Nanobody designs against a ribonuclease P protein

The binder covered a stretch of β-sheet and a neighboring lysine-rich loop on the protein component of ribonuclease P from Candidatus Curtissbacteria. This surface mixed exposed hydrophobic side chains with charged ones, most of them positive. All structures and binding effects described here were predicted by computation, and none were measured.

Target sequence: MLPSKSRLKTSFFRSESKKYKKRVWGKNIVLSFEKGSGQLKAGVVVSKKIAALATRRNRIKRMIYESLRGYQDKLNGDLVIIVKEDLADLKKAEVEKILQPLLKKLI

Starting nanobody (VHH) sequence: EVKLVESGGGLVQPGGSLRLSCAASGSDEPALLMGWYRQTPGKQRDLVADILGRTSTNYGDSVKGRFTISRDNTKNTVYLQMNSLKPEDTAVYYCYGFNRDYGFYWGQGTQVTVSS

Computed backbone of the complex, before any changes:
């Protein structure tokens, strides 16, 4: 259906599909995505330096996982999300606004 | 506190090679991410290369095919093999790392100068 992309896709993606990795550096978050055939698997990493209390780290993780809900059908592979700042005082909608522009770069 | 000790910078002719090393000390927690940025006066900071975990490498477009990042799996040490160096590669190269205990941390930088 995209003939020019499909001509390059075989040689390009065969060489890169096993090593296809994309890093997106945002102000608050780093995304690392490795494309795969399965549905989205995500892991969120929050350092103790930015949030010493486990309850705060868990809140940040939950808000991020909730923000990924709309991307399960749009991303196939493994996503690592590294949080650079303490986001625990933000509301879910604010976290979504931070993540959406970054996640769109992976589609 | 995590300290990064950088080595391997210097002056080299175009077409030459250098190998940078960066060793982290002061943390029992292994780095999840290690890599290199570079800074050229008057330009934005440039991502050179990093490695997430053991095998997930990432390269800036300007260095792909010429630079190779690797790490020692038993140590908190990252290496940058820099081949086919160009005058445009002249910059201060900063090592950085991330781990779950200390977050992001950066080295003091090492100068690389490529000049004929």
């Amino acid at each position: 259906m995209l003939p020019s992309k499909s001509r390059l896709k075989t040689s390009f993606f065969r060489s890169e599909s096993k090593k296809y990795k994309k890093r997106v550096w945002g102000k608050n978050i780093v995304l690392s995505f490795e494309k795969g055939s399965g549905q989205l698997k995500a892991g969120v990493v929050v350092s103790k330096k930015i949030a010493a209390l486990a309850t705060r780290r868990n809140r940040i993780k939950r808000m991020i996982y909730e923000s990924l809900r709309g991307y399960q059908d749009k991303l196939n592979g493994d996503l690592v999300i590294i949080v650079k700042e303490d986001l625990a005082d933000l509301k879910k909608a604010e976290v979504e606004k931070i993540l959406q522009p970054l996640l769109k770069k992976l589609i | 506190e995590v300290k990064l000790v950088e080595s391997g910078g210097g002056l080299v002719q175009p077409g030459g090679s250098l190998r940078l090393s960066c060793a982290a000390s002061g943390s029992d927690e292994p780095a999840l991410l290690m890599g290199w940025y570079r800074q050229t006066p008057g330009k934005q900071r440039d991502l050179v290369a990093d490695i997430l975990g053991r095998t997930s490498t990432n390269y800036g477009d300007s260095v792909k095919g010429r630079f190779t990042i690797s790490r020692d799996n038993t140590k908190n040490t990252v290496y940058l093999q820099m081949n086919s160096l160009k005058p445009e590669d002249t910059a201060v190269y900063y090592c950085y790392g991330f781990n779950r205990d200390y977050g992001f941390y950066w080295g003091q930088g090492t100068q690389v100068t490529v000049s004929s």

Residues were numbered sequentially along each chain, without an antibody numbering scheme. At the start, the binder's CDR2 lay against target Lys21, Arg23, Glu34 and Val80. CDR1 touched target Trp25 and Val45, while CDR3 covered these along with Ile82 and reached the loop at Lys48 and Lys49. A script chose the changes. Each design was built from, and compared with, the working design, meaning the best one up to that point.

S56Q was predicted to weaken binding greatly. In CDR2, the binder's Ser56 had rested against target Lys21 and hydrogen-bonded to Arg23 and Glu34. The glutamine design could not be placed reliably on the target, so its contacts were unknown. Glutamine can also form hydrogen bonds, but its amide may have been badly positioned to replace those of the serine.

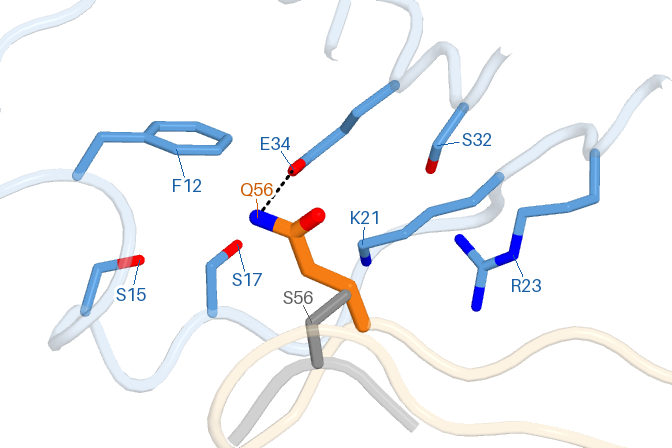
S56Q is shown with the old side chain in gray, the new one in orange and target residues in blue, including Lys21, Arg23 and Glu34. The close-ups each come from a single predicted structure, whose polar contacts are dashed; the discussion ignores those that don't recur across predictions.

N58S left predicted binding about the same. Asparagine and serine at this CDR2 position both lay against target Arg23, which suggested that the amide had contributed nothing special. The starting sequence remained the working design.

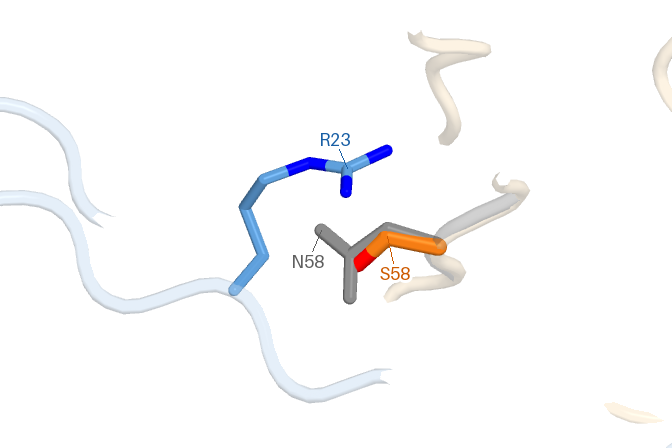
N58S is shown beside target Arg23, with the old binder laid onto the new pose.

For T55D+N58D, the predicted effect was negative. The backbone of binder Thr55 had hydrogen-bonded to target Lys21, and binder Asn58 had touched target Arg23. With both replaced in CDR2, the binding position became uncertain. Adding acids near a basic surface was apparently not enough in itself, though neither change could be blamed individually.

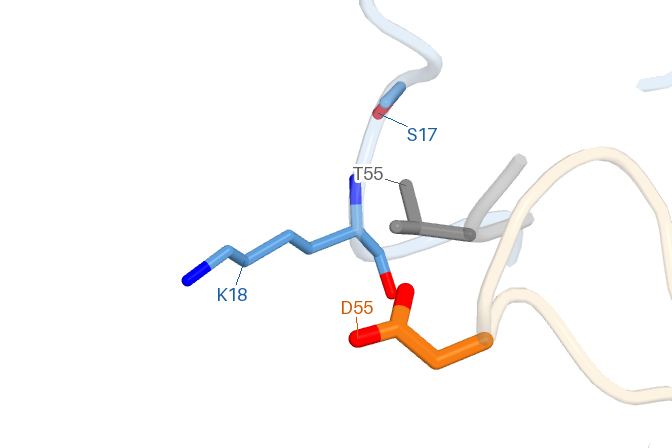
T55D is shown with target Ser17 and Lys18.

Y96G was computed to be unfavorable. The binder's Tyr96, at the base of CDR3, had lain against target Trp25, and the glycine design gave no dependable model of the complex. Removing the ring probably uncovered part of the tryptophan, and glycine may also have loosened the base of the loop.

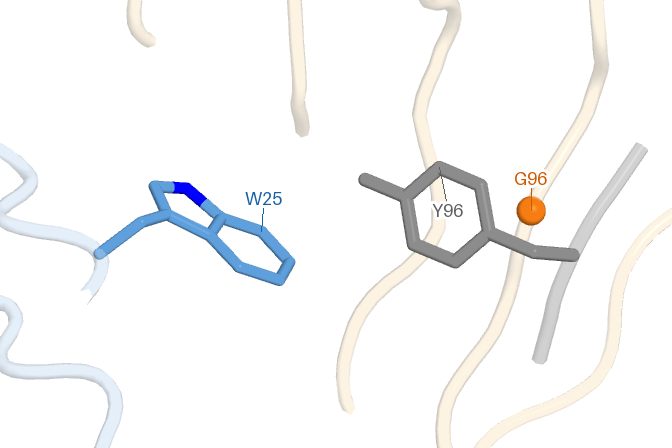
Y96G is shown next to target Trp25.

N58Y+Y102E was predicted to bind better and became the working design. Where the asparagine had reached only target Arg23, binder Tyr58 spread across Lys21, Lys22 and Arg23. An aromatic ring suits the long hydrocarbon stems of such residues and can interact with their positive tips. Binder position 102, in CDR3, only grazed target Lys49 before and after, and binder Ser56 lost a hydrogen bond to target Arg23. The contacts pointed toward the tyrosine, but the glutamate's charge could also have helped, and the two were never separated.

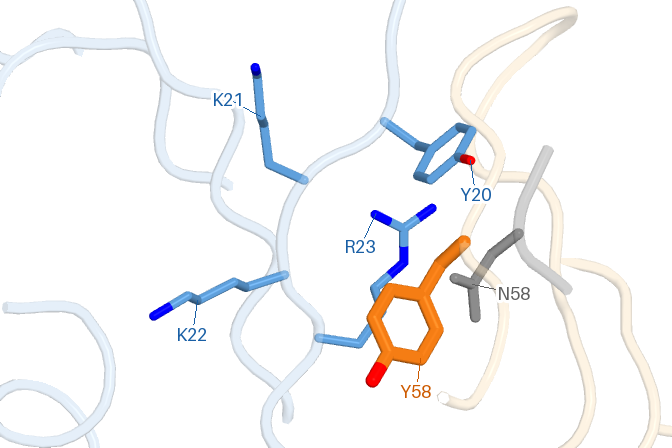
N58Y is shown with target Tyr20, Lys21, Lys22 and Arg23.

With T57D, predicted binding was stronger. The binder's Thr57 in CDR2 had merely brushed target Lys21 and Arg23. Asp57 formed a salt bridge with Lys21 and also hydrogen-bonded to it through its own backbone. The gain plausibly came from placing a negative charge within reach of a specific positive partner, and the change was carried forward.

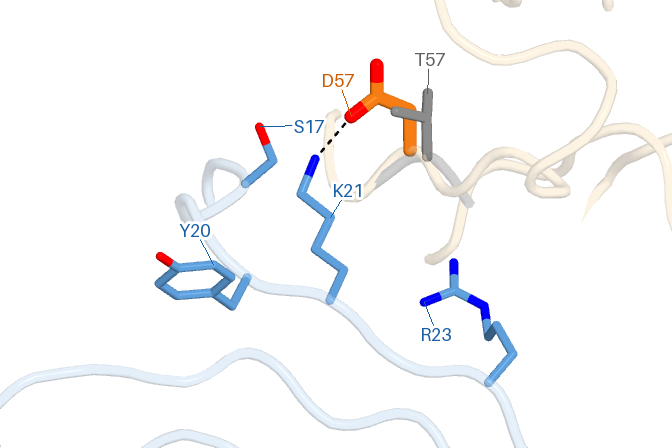
T57D is shown with target Ser17, Tyr20, Lys21 and Arg23.

S56R was predicted to strengthen binding. Binder Arg56 kept the backbone hydrogen bond to target Arg23 and replaced serine's hydrogen bond to Glu34 with a salt bridge. It also reached the end of a target helix and the loop after it, hydrogen-bonding to the backbone of Phe12, Ser15 and Glu16 and to the Ser15 side chain, and lying against Phe12 and Ser17. Nearby, binder Leu32 gained contact with target Phe13, and binder Arg54 formed a main-chain hydrogen bond with that residue.

Arginine's long stem and multiple hydrogen-bond donors seemed well matched to this acidic, carbonyl-lined spot on an otherwise basic surface. It joined the working design.

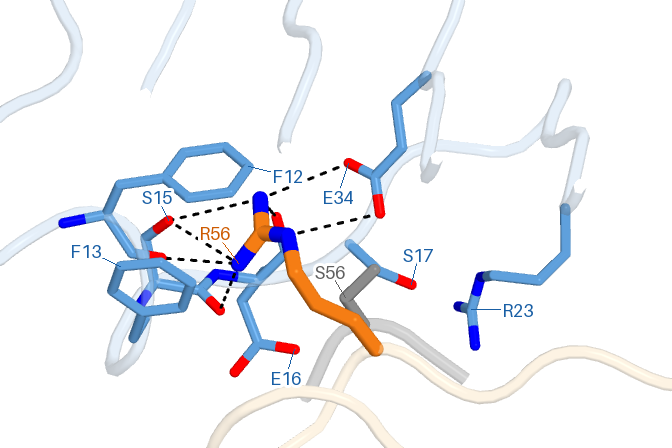
S56R is shown with target Phe12, Phe13, Ser15, Glu16, Ser17, Arg23 and Glu34.

R56W was computed to be highly unfavorable. Binder Trp56 kept the backbone hydrogen bond to target Arg23 and pressed against Phe12, Lys21, Ser32, Phe33, Glu34, Asp78 and Val80. It lacked the salt bridge to Glu34 and the hydrogen bonds to Phe12, Ser15 and Glu16. Broad contact apparently could not substitute for matching the site's polar groups.

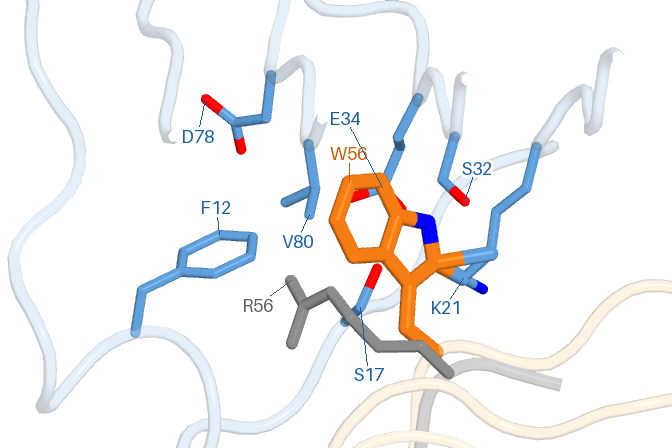
R56W is shown with target residues including Phe12, Lys21, Glu34, Asp78 and Val80.

D101Q made no appreciable difference to predicted binding and was not adopted. This CDR3 position lost its salt bridge to target Lys48 but kept its main-chain hydrogen bond with Lys49, while binder Phe104 lost contact with target Val30. The salt bridge seemed to be worth little, perhaps because water competed for these charges.

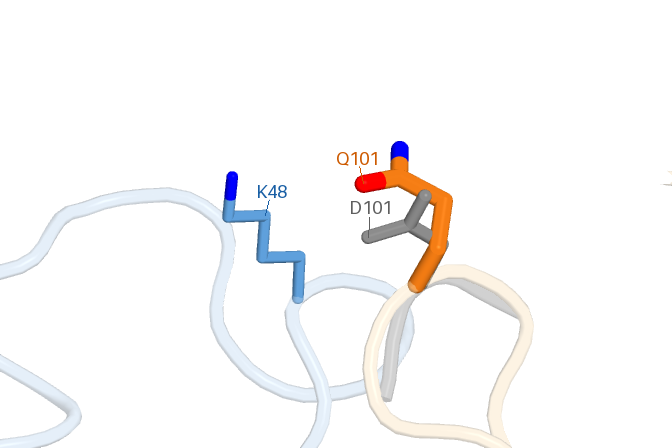
D101Q is shown beside target Lys48.

T55I+F98H was predicted to bind much worse. In the working design, binder Thr55 hydrogen-bonded to the backbone of target Ser15, and binder Phe98 in CDR3 sat on target Val45, Ser47 and Ile82. The new design had no well-defined placement. Isoleucine lacks threonine's hydroxyl, and histidine is a smaller, more polar partner for a largely hydrophobic patch, so either change or both could have been responsible.

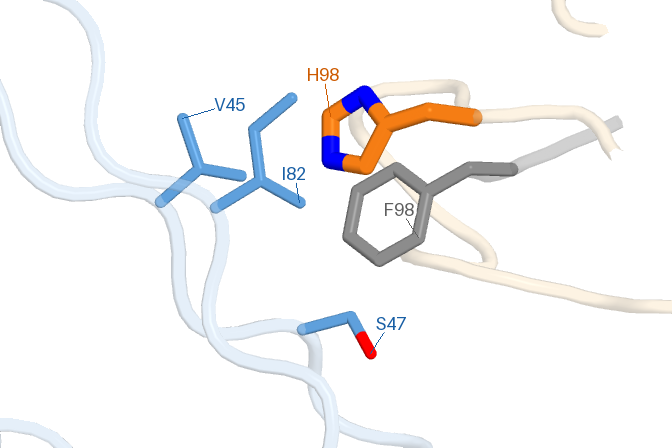
F98H is shown with target Val45, Ser47 and Ile82.

For L32A, the predicted effect was strongly negative. The binder's Leu32 in CDR1 had touched both target Phe13 and Val45, whereas alanine made no consistent contact with the target. Its methyl group was probably too short to fill the space between these hydrophobic residues.

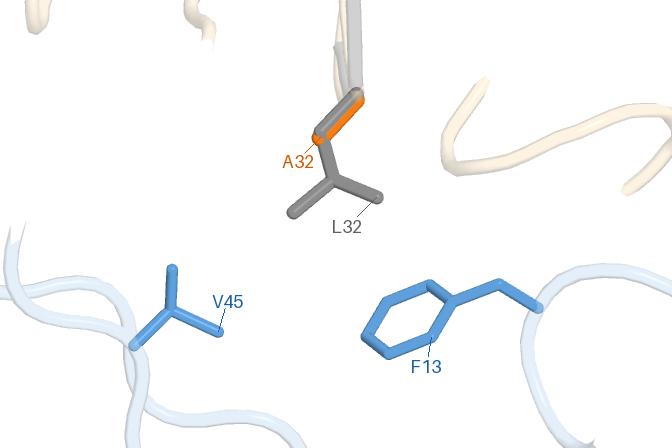
L32A is shown with target Phe13 and Val45.

With D50N, predicted binding was far weaker. Binder Asp50, at the start of CDR2, had formed a salt bridge with target Arg23, and the asparagine design could not be positioned with any certainty. Because asparagine keeps nearly the same size and shape, the lost charge was the likeliest explanation.

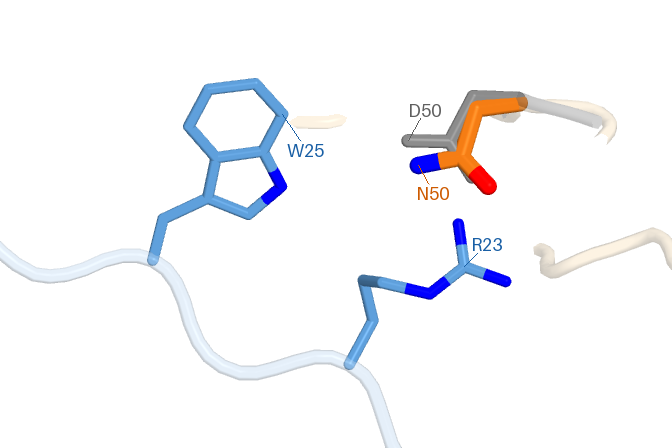
D50N is shown with target Arg23 and Trp25, with the variant laid onto the earlier design's pose.

D50T was predicted to weaken binding sharply. Threonine offered a neutral hydroxyl in place of the binder carboxylate that had paired with target Arg23, and no reliable complex emerged. Together with the asparagine result, this suggested that polarity alone was insufficient and that the position needed a negative charge.

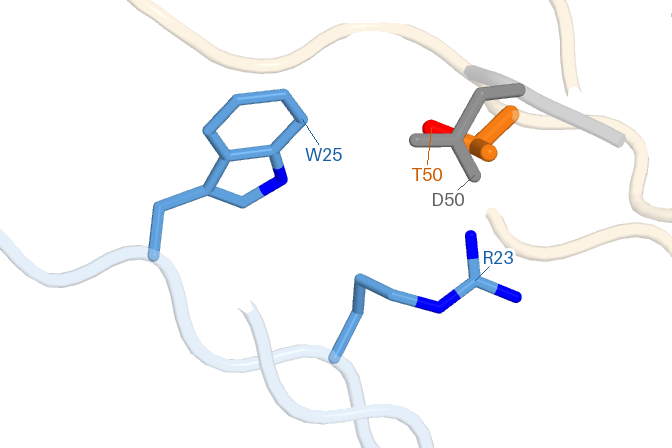
D50T is shown with target Arg23 and Trp25, with the variant placed on the earlier design's pose.

D101N was computed to be roughly neutral, and the working design kept its aspartate. Like glutamine, asparagine gave up the salt bridge to target Lys48 and preserved the main-chain hydrogen bond with Lys49. The same substitution had been very costly in the predictions at binder position 50, so the value of a salt bridge appeared to depend heavily on its setting.

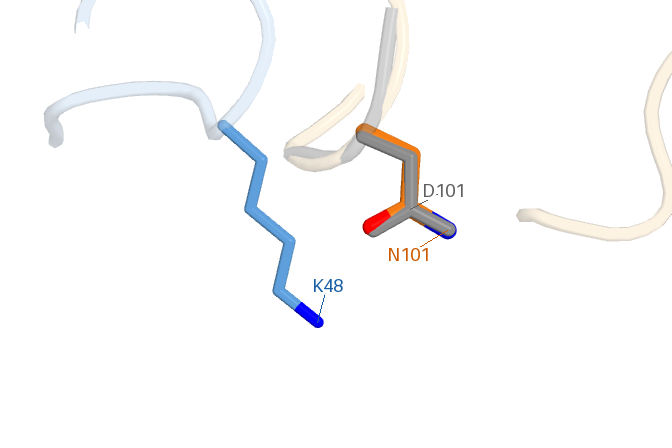
D101N is shown next to target Lys48.

D57M+Y58K was predicted to bind far worse. Binder Asp57 had paired with target Lys21, and binder Tyr58 had covered target Lys21, Lys22 and Arg23. The model left the new design's position unresolved. Methionine could not form the salt bridge, and lysine brought a positive charge toward a run of basic residues. Both were plausible causes, and their shares were unknown.

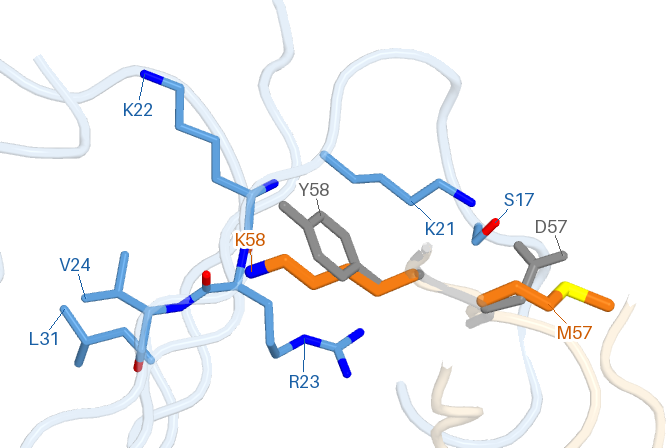
D57M+Y58K is shown with target residues including Lys21, Lys22 and Arg23, with the variant laid onto the earlier design's pose.

The predicted effect of R56Q+F104Q was strongly negative. The pair removed the binder arginine that had engaged target Glu34 and the helix end, together with the CDR3 ring that had rested on target Trp25, Val30, Ile82 and Lys84. No trustworthy arrangement of the complex was found. Glutamine offers neither arginine's charge nor phenylalanine's hydrophobic face, so both sites may have suffered.

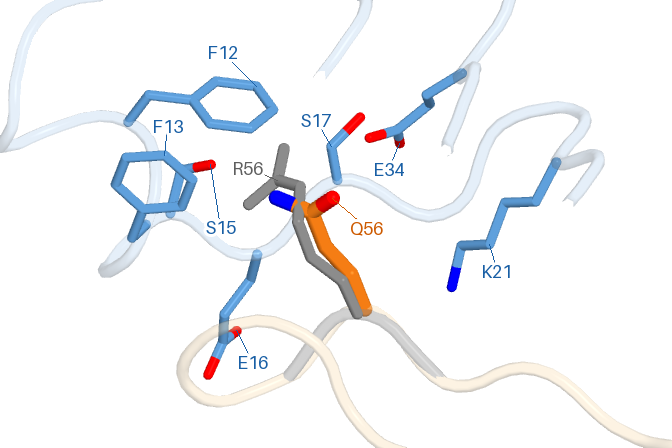
R56Q is shown with target residues including Phe12, Ser15, Glu16 and Glu34.

L32P was computed to be very unfavorable. The contacts of binder Leu32 with target Phe13 and Val45 could not be followed into the new design, whose placement was doubtful. Like alanine, proline lacks leucine's reach, and it may additionally have distorted the CDR1 backbone.

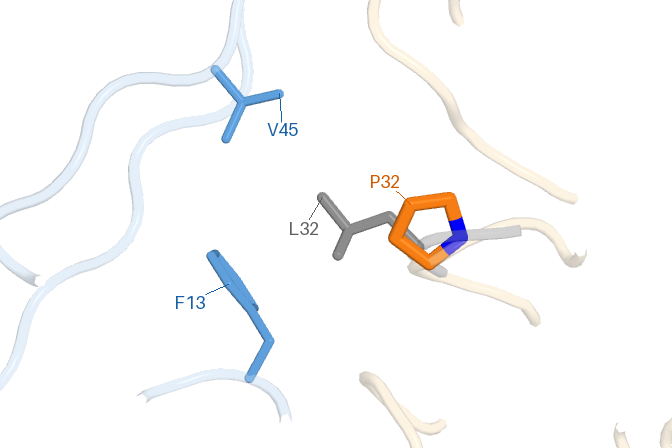
L32P is shown with target Phe13 and Val45, with the variant set onto the earlier design's pose.

With F104W, predicted binding was weaker. The binder's tryptophan touched the same target residues as the phenylalanine had, namely Trp25, Val30, Ile82 and Lys84. The contacts therefore did not explain the loss, although the larger ring may have fitted less comfortably.

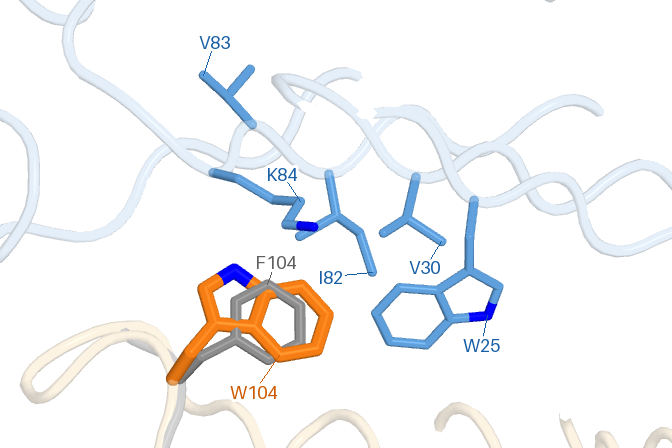
F104W is shown with target Trp25, Val30, Ile82, Val83 and Lys84.

R56P+Y58A was predicted to weaken binding severely. Binder Pro56 only skimmed target Lys21, and binder Ala58 hardly reached target Lys21 and Arg23. The arginine's salt bridge and hydrogen bonds were gone, as was the tyrosine's broad contact. Binder Leu52 and Arg54 also lost their contacts with target Phe13, and binder Thr55 its hydrogen bond to target Ser15. Much of CDR2 seemed to have let go, though the effect could not be divided between the changes.

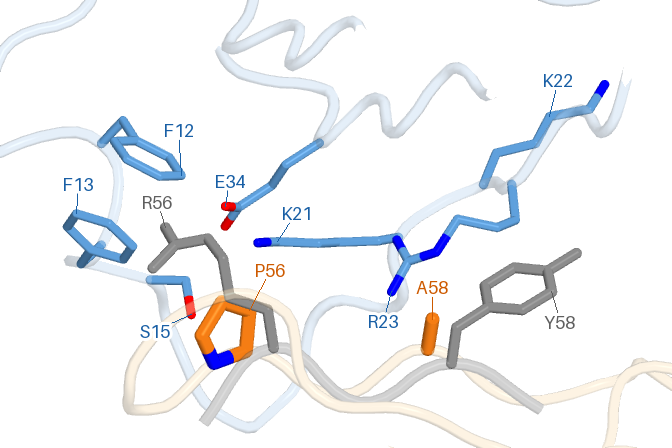
R56P+Y58A is shown with target residues including Phe12, Phe13, Lys21, Arg23 and Glu34.

The best design overall carried S56R+T57D+N58Y+Y102E. It was predicted to bind much better than the starting nanobody, and its interface was modelled with confidence.

Final sequence: EVKLVESGGGLVQPGGSLRLSCAASGSDEPALLMGWYRQTPGKQRDLVADILGRTRDYYGDSVKGRFTISRDNTKNTVYLQMNSLKPEDTAVYYCYGFNRDEGFYWGQGTQVTVSS

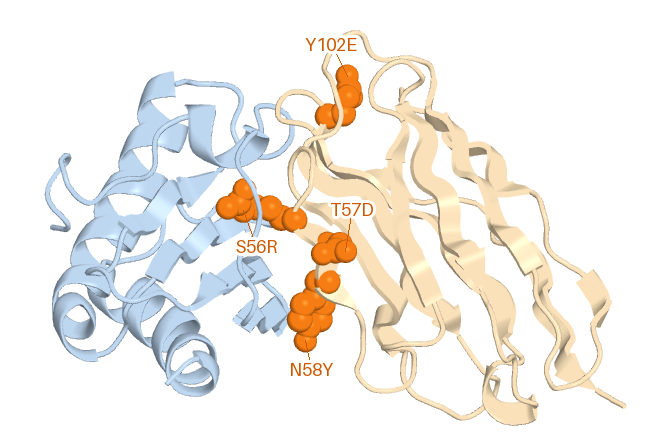
The final complex is shown with the target in pale blue, the binder in pale orange and the side chains that differ from the start as orange spheres.

On this target, the predictions favored a CDR2 with charges matched to particular partners: aspartate at binder position 50 for target Arg23, aspartate at 57 for Lys21, and arginine at 56 for Glu34 and the backbone around Phe12, Ser15 and Glu16. Tyrosine at 58 covered target Lys21 through Arg23, although its predicted benefit was seen only together with Glu102.

They also favored well-sized hydrophobic side chains over the sheet: binder Leu32 between target Phe13 and Val45, Tyr96 against Trp25, and Phe104 over Trp25, Val30 and Ile82. Binder Phe98 sat on target Val45 and Ile82 but was never changed alone. At the target's lysine-rich loop, binder position 101 tolerated neutral amides, with its main-chain hydrogen bond intact.

The changes to avoid, according to the predictions, were neutralizing binder position 50, putting glutamine or tryptophan at 56, shortening the side chains at 32 or 96, and enlarging the ring at 104. Extra negative charge was not reliably favored by itself; its clearest predicted benefit came where it met a specific basic partner on the target.